A leucine sits on a helix in the middle of this binding site, a greasy side chain in mostly polar company. Any binder that settles here has to do something with it, and also with the charged and hydrogen-bonding groups nearby. The target is a type II haloacid dehalogenase from Bacillaceae, and the binder is a small protein of 89 residues. Everything said here about binding, structures included, is a computer's prediction and not a laboratory measurement.

Target sequence: MKYRAYVFDVYGTLFDVYSISEKCTYYFGDKGISISQSWRQKQLEYCFLRQIIGTYIPFHEITKNALQYVCTVEQVYITEEIITDLLQAYHYLSLFTEVKQALEMLQSETLVVFSNGSVDMLLPLLNNSGLTSYFHYIVSVDEIKQYKPSPLAYQHVCNRLNMQPKEILFLSSNTWDIVGASQFGFQTAWINREKATMDLLDVTPNYMVNNLQELIVQQK

Starting binder: MKKEDEKLVFVYLLDKRGKILKHLYLLVPKDTSEEEVEEMAEEAAKEFGDVKEVKFSVVDAENFPSKKDVKVKEKKLGGRTYYVIEYED

Predicted structure:
């Protein structure tokens, strides 16, 4: 069945969020890896909590708050200069190796970014990675101030594209995002980059693959 | 007399539904406010049909693509000189 659009999650799906661990190790030594892992976990936790509580702030502020929290818990030295430098690392995350080739193979399709990331994080990241010309739409939850997996976030994508959910293939490595999209009615592809187990939240993705190249092979 | 360091701004030009029509760059004075940058981007967008919205962000000059032909236009807003840089990919 032909899809009218391919909608891509960004963090963990196109870009390896843990590519920031080198800079965390530079500042925090032996604690760098654990701080980078806790930072990502707290960032997601704050997105979920703020959505549930109803106190939306943009993703760059959540990212900063999460870093400050983790650094406080770990009792590491931190300054405003260090915070700024670490936040800027989100502009330079590494692409997973097959992403550019996969997007080139899909360039006849409608390609869409859909992210919790705010514009001030997404645009530098896309520019720095050389992805500026691949996507037809960049959709941020900041436009409606509703974090994934709120159904309103997925509705917003459908409204912007003027498409029914069943006409869209949503691609994400994040199981909670796959669950949210599937429950809303999207067709889904779980890009299982870490050989993880699917969450037991009553959802089975339409595709379960290890990377984008495998998905494209299954589509042909 | 002001000392001018410049900053690079990446801009997407969008239609009424948020579809990306084109991208361009602005080279603006370092102390240019976000409100001024938005006005500059909107002014630059007037040359292109169907543009209803701009999205932009400051980016590092190191990421400016150097291997393509570029079209550079000098513009002014409120006495400030800035440059619109357009090229494909």
């Amino acid at each position: 069945m032909k899809y009218r659009a391919y909608v891509f999650d960004v963090y963990g799906t196109l870009f390896d969020v843990y590519s920031i661990s080198e800079k965390c190790t530079y500042y925090f030594g032996d604690k760098g890896i654990s701080i980078s892992q806790s930072w990502r976990q707290k960032q997601l936790e704050y997105c979920f909590l703020r959505q549930i509580i109803g106190t939306y702030i943009p993703f760059h502020e959540i990212t900063k708050n999460a870093l400050q929290y983790v650094c406080t818990v770990e009792q590491v030295y931190i300054t405003e200069e260090i915070i700024t430098d670490l936040l800027q690392a989100y502009h330079y995350l590494s692409l997973f190796t097959e992403v550019k080739q996969a997007l080139e193979m899909l360039q006849s399709e409608t390609l869409v970014v859909f992210s919790n990331g705010s514009v001030d994080m997404l645009l530098p990241l896309l520019n720095n990675s050389g992805l500026t010309s691949y996507f037809h739409y960049i959709v941020s939850v900041d436009e409606i101030k509703q974090y994934k997996p709120s159904p309103l976030a997925y509705q917003h994508v459908c409204n912007r594209l003027n498409m029914q959910p069943k006409e869209i293939l949503f691609l994400s490595s994040n199981t909670w995002d796959i669950v949210g999209a599937s429950q809303f009615g999207f067709q889904t592809a779980w890009i299982n980059r870490e050989k993880a187990t699917m969450d037991l939240l009553d959802v089975t993705p339409n595709y379960m693959v290890n990377n984008l190249q495998e998905l494209i092979v299954q589509q042909k | 007399m002001k000392k001018e360091d410049e900053k690079l701004v990446f801009v997407y030009l969008l239609d009424k539904r948020g579809k990306i029509l084109k991208h361009l760059y602005l080279l603006v004075p370092k102390d240019t406010s976000e409100e001024e940058v938005e006005e500059m981007a909107e002014e630059a967008a007037k040359e292109f049909g169907d543009v209803k919205e701009v999205k932009f962000s400051v980016v590092d000059a190191e990421n400016f693509p150097s291997k393509k032909d570029v079209k550079v236009k000098e513009k002014k807003l409120g006495g400030r000189t800035y440059y619109v840089i357009e090229y494909e990919d």

That leucine is the target's Leu123. In the starting model it meets the binder's Phe10, Tyr12 and Ser57. Around it lie the target's Val119, Pro124 and Asn127 on helices, Ile138 on a strand, and two charged residues, Glu143 and Arg160. Each mutant below is compared with the working design, which changes only when a mutant is predicted to beat it.

Problem: Val59 sits in a binder loop, next to the helix that carries Leu123. After V59F, does the binder bind the target more or less avidly?

Solution: Far less avidly, according to the prediction, so the working design stays as it is. Val59 rests against the target's Pro124 and Asn127. With phenylalanine there, the model no longer places the binder reliably, and no new contacts can be read. A likely reason is size: the ring is much bulkier than valine and may not fit in the same space.

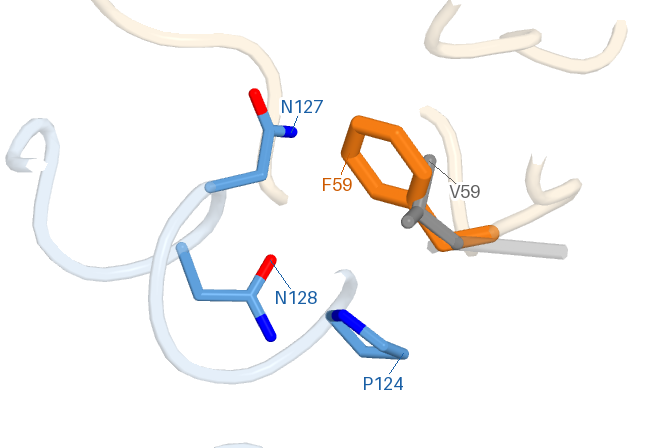
Close-up of V59F near the target's Pro124, Asn127 and Asn128, with the old side chain in gray, the new one in orange and the target's residues in blue. Here and below, any dashes link polar atoms that lie close in one sampled model; only those that persist from model to model count as bonds in the text.

Problem: Three mutations now arrive together: F10M on the binder's first strand, and K55Y and F56Q on its third. Does this combination reduce the binder's affinity for the target?

Solution: Yes, the predicted affinity falls sharply, and the working design is kept. Phe10 lies against the target's Leu123, Asn127 and Thr132. Lys55 touches Val119, and its side chain hydrogen-bonds to the backbone of Ile138 and forms a salt bridge with Glu143, although the like-charged Arg160 is close by. Phe56 only grazes Val119 and Leu123. The mutant has no dependable pose to compare. Tyrosine cannot replace lysine's positive charge, which may be part of the trouble, but this mutant cannot show which mutation matters.

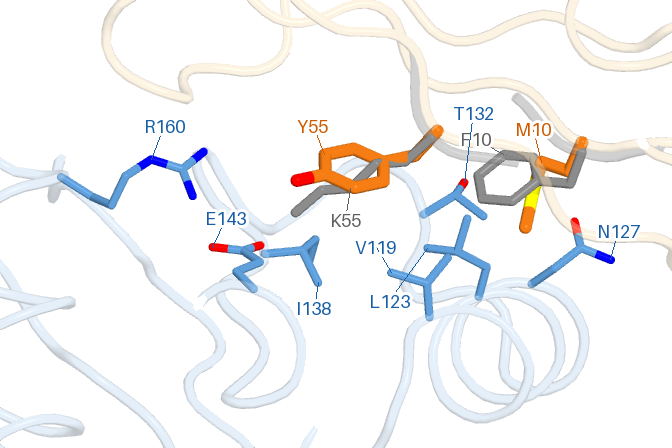
Close-up of K55Y and F10M, laid onto the earlier design's pose, with the target's Val119, Leu123, Asn127, Thr132, Ile138, Glu143 and Arg160.

Problem: Phe56 sits on the third strand, between two residues that face the target more fully. If we swap in the F56H variant, does the binder hold onto the target any differently?

Solution: Yes, it is predicted to lose hold, and by a large margin, so the mutation is dropped. The contacts don't explain this well. Phe56 makes only slight contact with the target's Val119 and Leu123, so there is little at the interface to lose, and the model offers no reliable placement for His56.

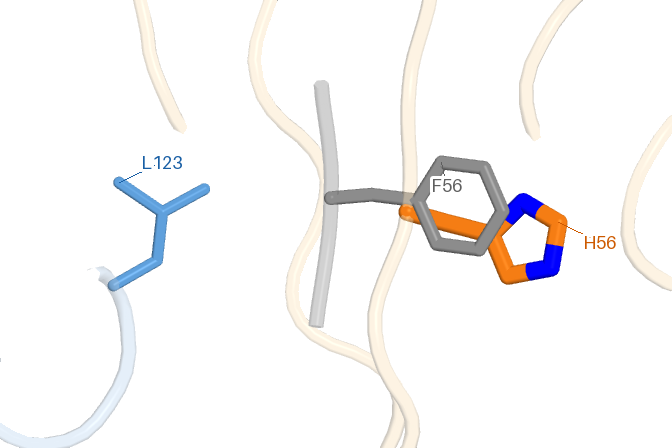
Close-up of F56H beside the target's Leu123.

Problem: Asp60, in a binder loop, hydrogen-bonds to the target's Tyr92. Could D60N cost the binder some of its grip on the target?

Solution: Yes, the modelled grip loosens greatly, and the working design keeps its aspartate. Asparagine is almost the same size and can still hydrogen-bond, but it has no negative charge. That lost charge is the simplest explanation, though an unconfirmed one, since the mutant's own contacts can't be trusted.

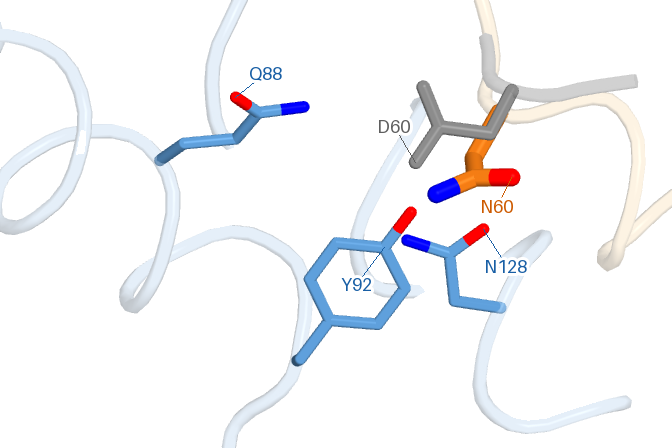
Close-up of D60N, laid onto the earlier design's pose, with the target's Gln88, Tyr92 and Asn128.

Problem: Phe56 again, this time replaced by a side chain that is greasy but has no ring. If the F56M variant were made, would it lose grip on the target?

Solution: Yes, its grip would be expected to loosen badly, and the mutation is not kept. As before, Phe56 has only a light touch on Val119 and Leu123, and the mutant yields no pose worth reading. Methionine is hydrophobic, so polarity alone can't be the issue at this position. Perhaps the aromatic ring supports the binder's own structure, but the contacts with the target cannot confirm that.

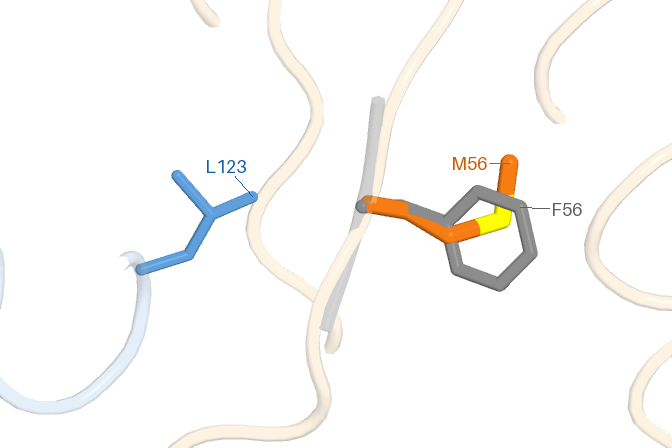
Close-up of F56M, laid onto the earlier design's pose, beside the target's Leu123.

Problem: Tyr12, on the first strand, lies against the target's Leu123 and Ile138, and its side chain hydrogen-bonds to the backbone of Thr132. Classify the effect of Y12L on binding to the target as increased, decreased, or unchanged.

Solution: Increased, by a large predicted margin, and this mutant becomes the working design. On paper Leu12 does less, keeping only the contact with Leu123 and giving up the hydrogen bond. The gains appear elsewhere: the binder's Lys19 now touches the target's His136, Glu53 forms a salt bridge with Arg160, and Asp60 adds a hydrogen bond to Gln88. One inference is that a smaller, purely greasy residue suits Leu123 and lets the rest of the binder settle better.

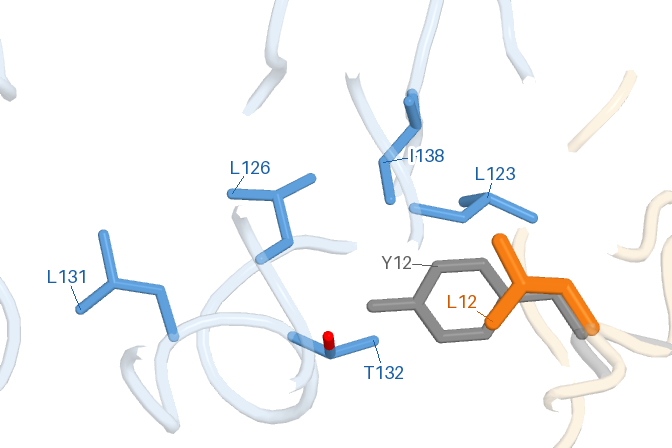
Close-up of Y12L with the target's Leu123, Leu126, Leu131, Thr132 and Ile138.

Problem: In the new working design, Asp60 hydrogen-bonds to both Gln88 and Tyr92 of the target. After D60E, does the binder bind more or less avidly?

Solution: Apparently neither; predicted binding is about the same, and the working design stays put. Glu60 hydrogen-bonds to Gln88 and His91 and lies against both of them and Tyr92. The hydrogen bond to Tyr92 passes to the binder's Glu62. Glutamate keeps the negative charge and is slightly longer, which may be why the contacts are rearranged and not lost.

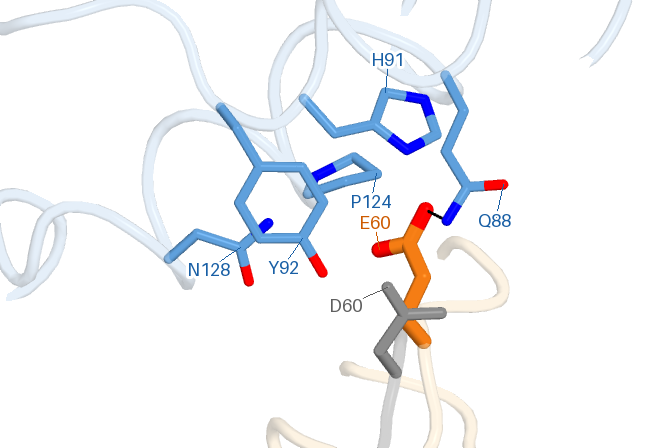
Close-up of D60E with the target's Gln88, His91, Tyr92, Pro124 and Asn128.

Problem: Another trio: F10M and L12N on the first strand, and Y25F on the second. Does this set reduce the binder's affinity for the target?

Solution: Yes, the predicted drop is large, and none of the three is carried forward. Phe10 touches Leu123, Asn127 and Thr132, Leu12 touches Leu123, and Tyr25 both hydrogen-bonds to Asn127 and rests against it. The mutant has no trustworthy pose. Asparagine is a polar neighbor for the greasy Leu123, and that mismatch may contribute, but the mutations can't be judged separately.

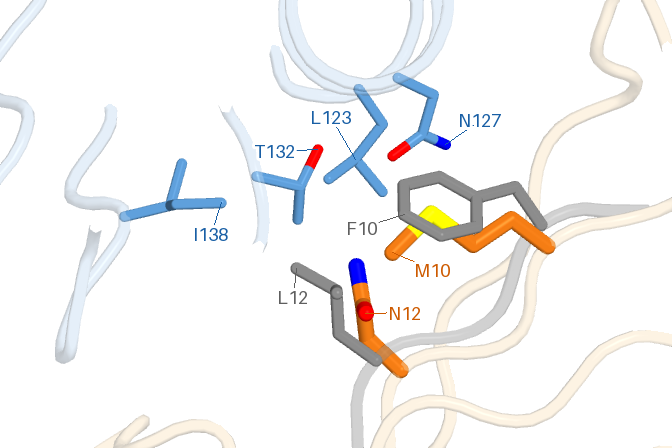
Close-up of F10M and L12N with the target's Leu123, Asn127, Thr132 and Ile138.

Problem: Position 10 now changes by itself, from an aromatic ring to a smaller greasy side chain. If we swap in the F10L variant, does the binder hold onto the target any differently?

Solution: Not really; the prediction puts it level with the working design, which is retained. Leu10 keeps the contact with Leu123 but loses those with Asn127 and Thr132, as a smaller side chain plausibly would. Elsewhere, the binder's Ser57 gains contact with Val119, while Lys19 loses His136.

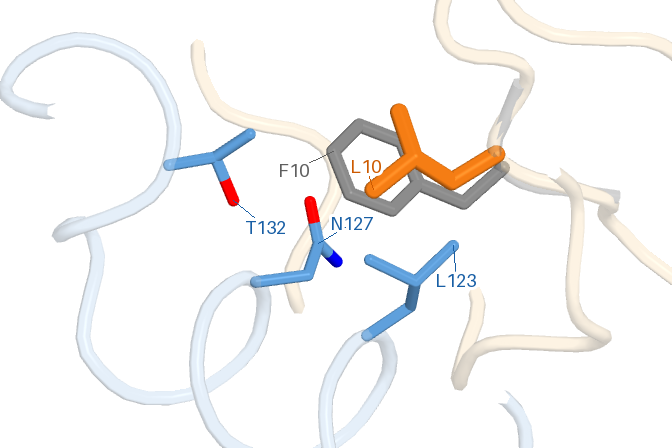
Close-up of F10L with the target's Leu123, Asn127 and Thr132.

Problem: His23, on the second strand, has no lasting contact with the target. Could H23K cost the binder some of its grip?

Solution: No, the computed grip stays about as before, and the working design is unchanged. Lys23 reaches the target's Thr132, and the binder's Asp89 comes to rest against Ser133. In exchange, Phe10 loses Leu123 and Lys19 loses His136. The gains and losses may simply offset each other.

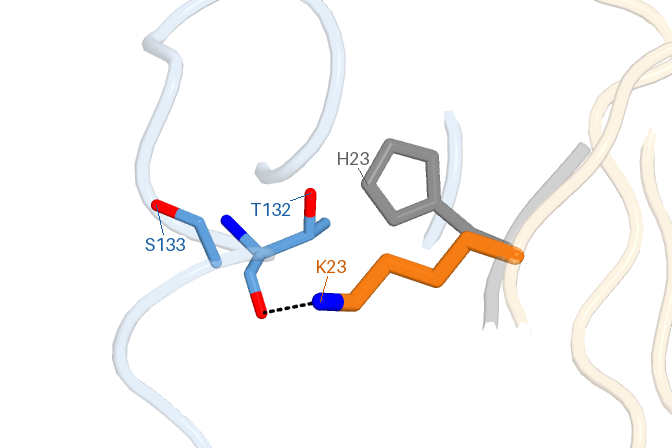
Close-up of H23K with the target's Thr132 and Ser133.

Problem: Three mutations are made at once: L12M on the first strand, R17H in a loop, and K55P on the third strand. If this variant were made, would it lose grip on the target?

Solution: Yes, its grip would be expected to loosen greatly, so the working design stands. Met12 actually touches more, adding Thr132 and Ile138 to Leu123. Arg17's side chain hydrogen-bonds to the backbone of Asn159 and rests against Asn162; His17 bonds to the backbone of Arg160 instead. Pro55 touches Val119 and Leu123 but has neither lysine's hydrogen bond to the Ile138 backbone nor its salt bridge with Glu143. Losing that charge pair is a plausible cause, though the three mutations remain tangled together.

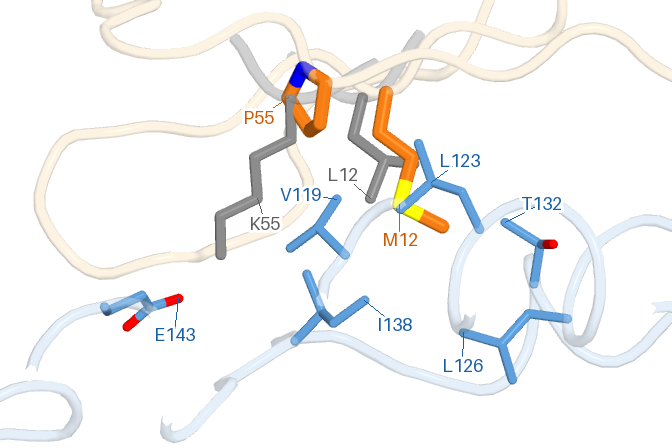
Close-up of L12M and K55P with the target's Val119, Leu123, Leu126, Thr132, Ile138 and Glu143.

Problem: Now Lys55 is changed alone. Classify the effect of K55Y on binding to the target as increased, decreased, or unchanged.

Solution: Decreased, and strongly, in the prediction; lysine stays. Tyr55 still touches Val119 and gains Leu123, but the hydrogen bond to the Ile138 backbone and the salt bridge with Glu143 both disappear. The binder's Ser57 also loses Pro124. The likeliest reading is that added greasy contact doesn't make up for a lost positive charge opposite Glu143.

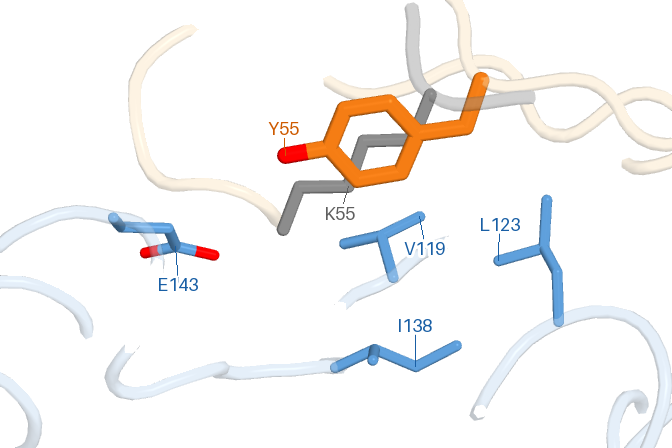
Close-up of K55Y with the target's Val119, Leu123, Ile138 and Glu143.

Problem: Ser57, on the third strand, sits against the target's Leu123 and Pro124. After S57I, does the binder bind the target more or less avidly?

Solution: Far less avidly, the model suggests, and the mutation is set aside. Ile57 keeps both contacts and adds Asp120. Meanwhile, Glu53 loses its salt bridge with Arg160, and Lys55 loses its hydrogen bond to the Ile138 backbone. Isoleucine is much larger than serine, and its bulk may disturb these neighbors.

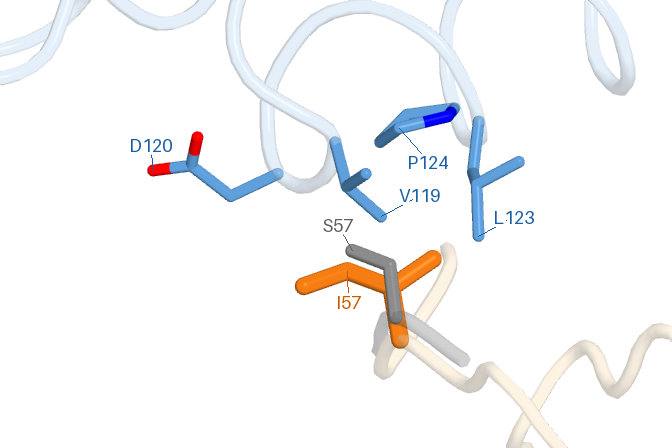
Close-up of S57I with the target's Val119, Asp120, Leu123 and Pro124.

Problem: Lys67 lies in a loop with no steady contact with the target. Does K67E, which reverses its charge, reduce the binder's affinity?

Solution: No, predicted affinity is left about as it is, and the working design does not change. Glu67 has no steady contact either. A change of charge this far from the target probably has little to act on.

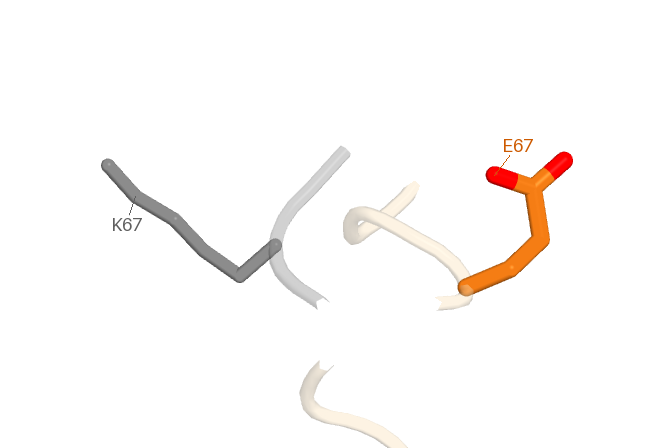
Close-up of K67E, with the old binder laid onto the new pose and no target residue close enough to be drawn.

Problem: One more trio combines F10L on the first strand, S57A on the third and D60E in the loop. If we swap in this variant, does the binder hold onto the target any differently?

Solution: Yes, it is predicted to hold on better, and it becomes the working design. Leu10 rests against Asn127. Ala57 touches Val119 and Leu123, where a small, greasy side chain seems a good match. Glu60 hydrogen-bonds to Gln88, His91 and Asn128 and lies against His91 and Tyr92, while the binder's Glu62 hydrogen-bonds to Tyr92. Lys19 loses His136. F10L and D60E each made little difference alone, and S57A has not been tried alone, so the gain may come from alanine or from the combination.

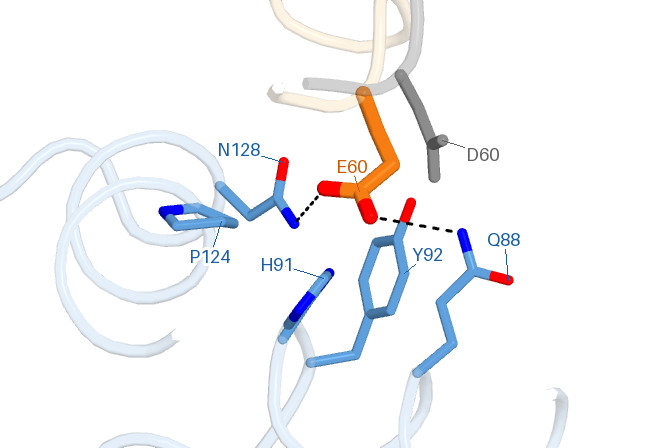
Close-up of D60E with the target's Gln88, His91, Tyr92, Pro124 and Asn128.

This last mutant is the best design overall, and it is predicted to bind far better than the starting binder. It differs from the start by F10L, Y12L, S57A and D60E.

Final binder: MKKEDEKLVLVLLLDKRGKILKHLYLLVPKDTSEEEVEEMAEEAAKEFGDVKEVKFAVVEAENFPSKKDVKVKEKKLGGRTYYVIEYED

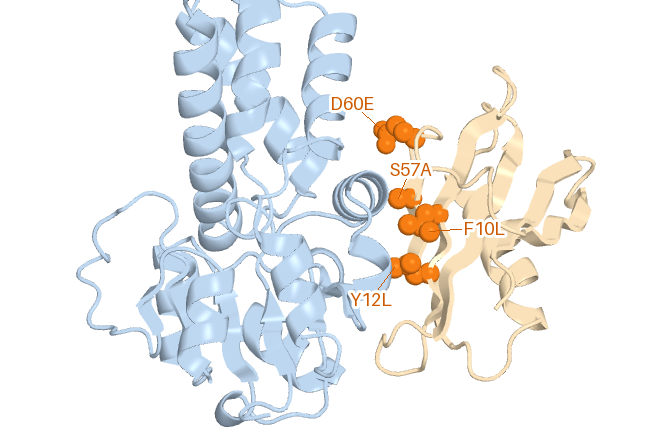
The whole final complex, with the target in pale blue, the binder in pale orange, and the side chains that differ from the start shown as orange spheres.

So what does this target want from a binder? Around Leu123, the predictions favor modest, greasy side chains. Leucine at position 12 has the clearest support, since it was tested alone. Leucine at position 10 does about as well as phenylalanine. At position 57, small looks better than bulky: isoleucine is predicted to do badly, while alanine appears only within a successful combination. Valine at 59 is also best not enlarged to phenylalanine.

Position 55 calls for a lysine, which can pair with the target's Glu143 and hydrogen-bond to the Ile138 backbone. Every replacement tried there is predicted to be costly, and K55Y is so by itself. Position 60 calls for a negative charge: aspartate and glutamate both serve near Gln88, His91 and Tyr92, but asparagine does not. Phe56 should be left alone, even though its contacts don't reveal why.

Other parts of the interface are less tested. In the final model, Arg17 holds the Asn159 backbone, Ile20 pairs backbone to backbone with His136, and Glu53 forms a salt bridge with Arg160. They look worth keeping, but no mutation has isolated their value. Above all, count more than contacts: several mutants touch new target residues and are still predicted to bind worse, especially when a charge pair is lost along the way.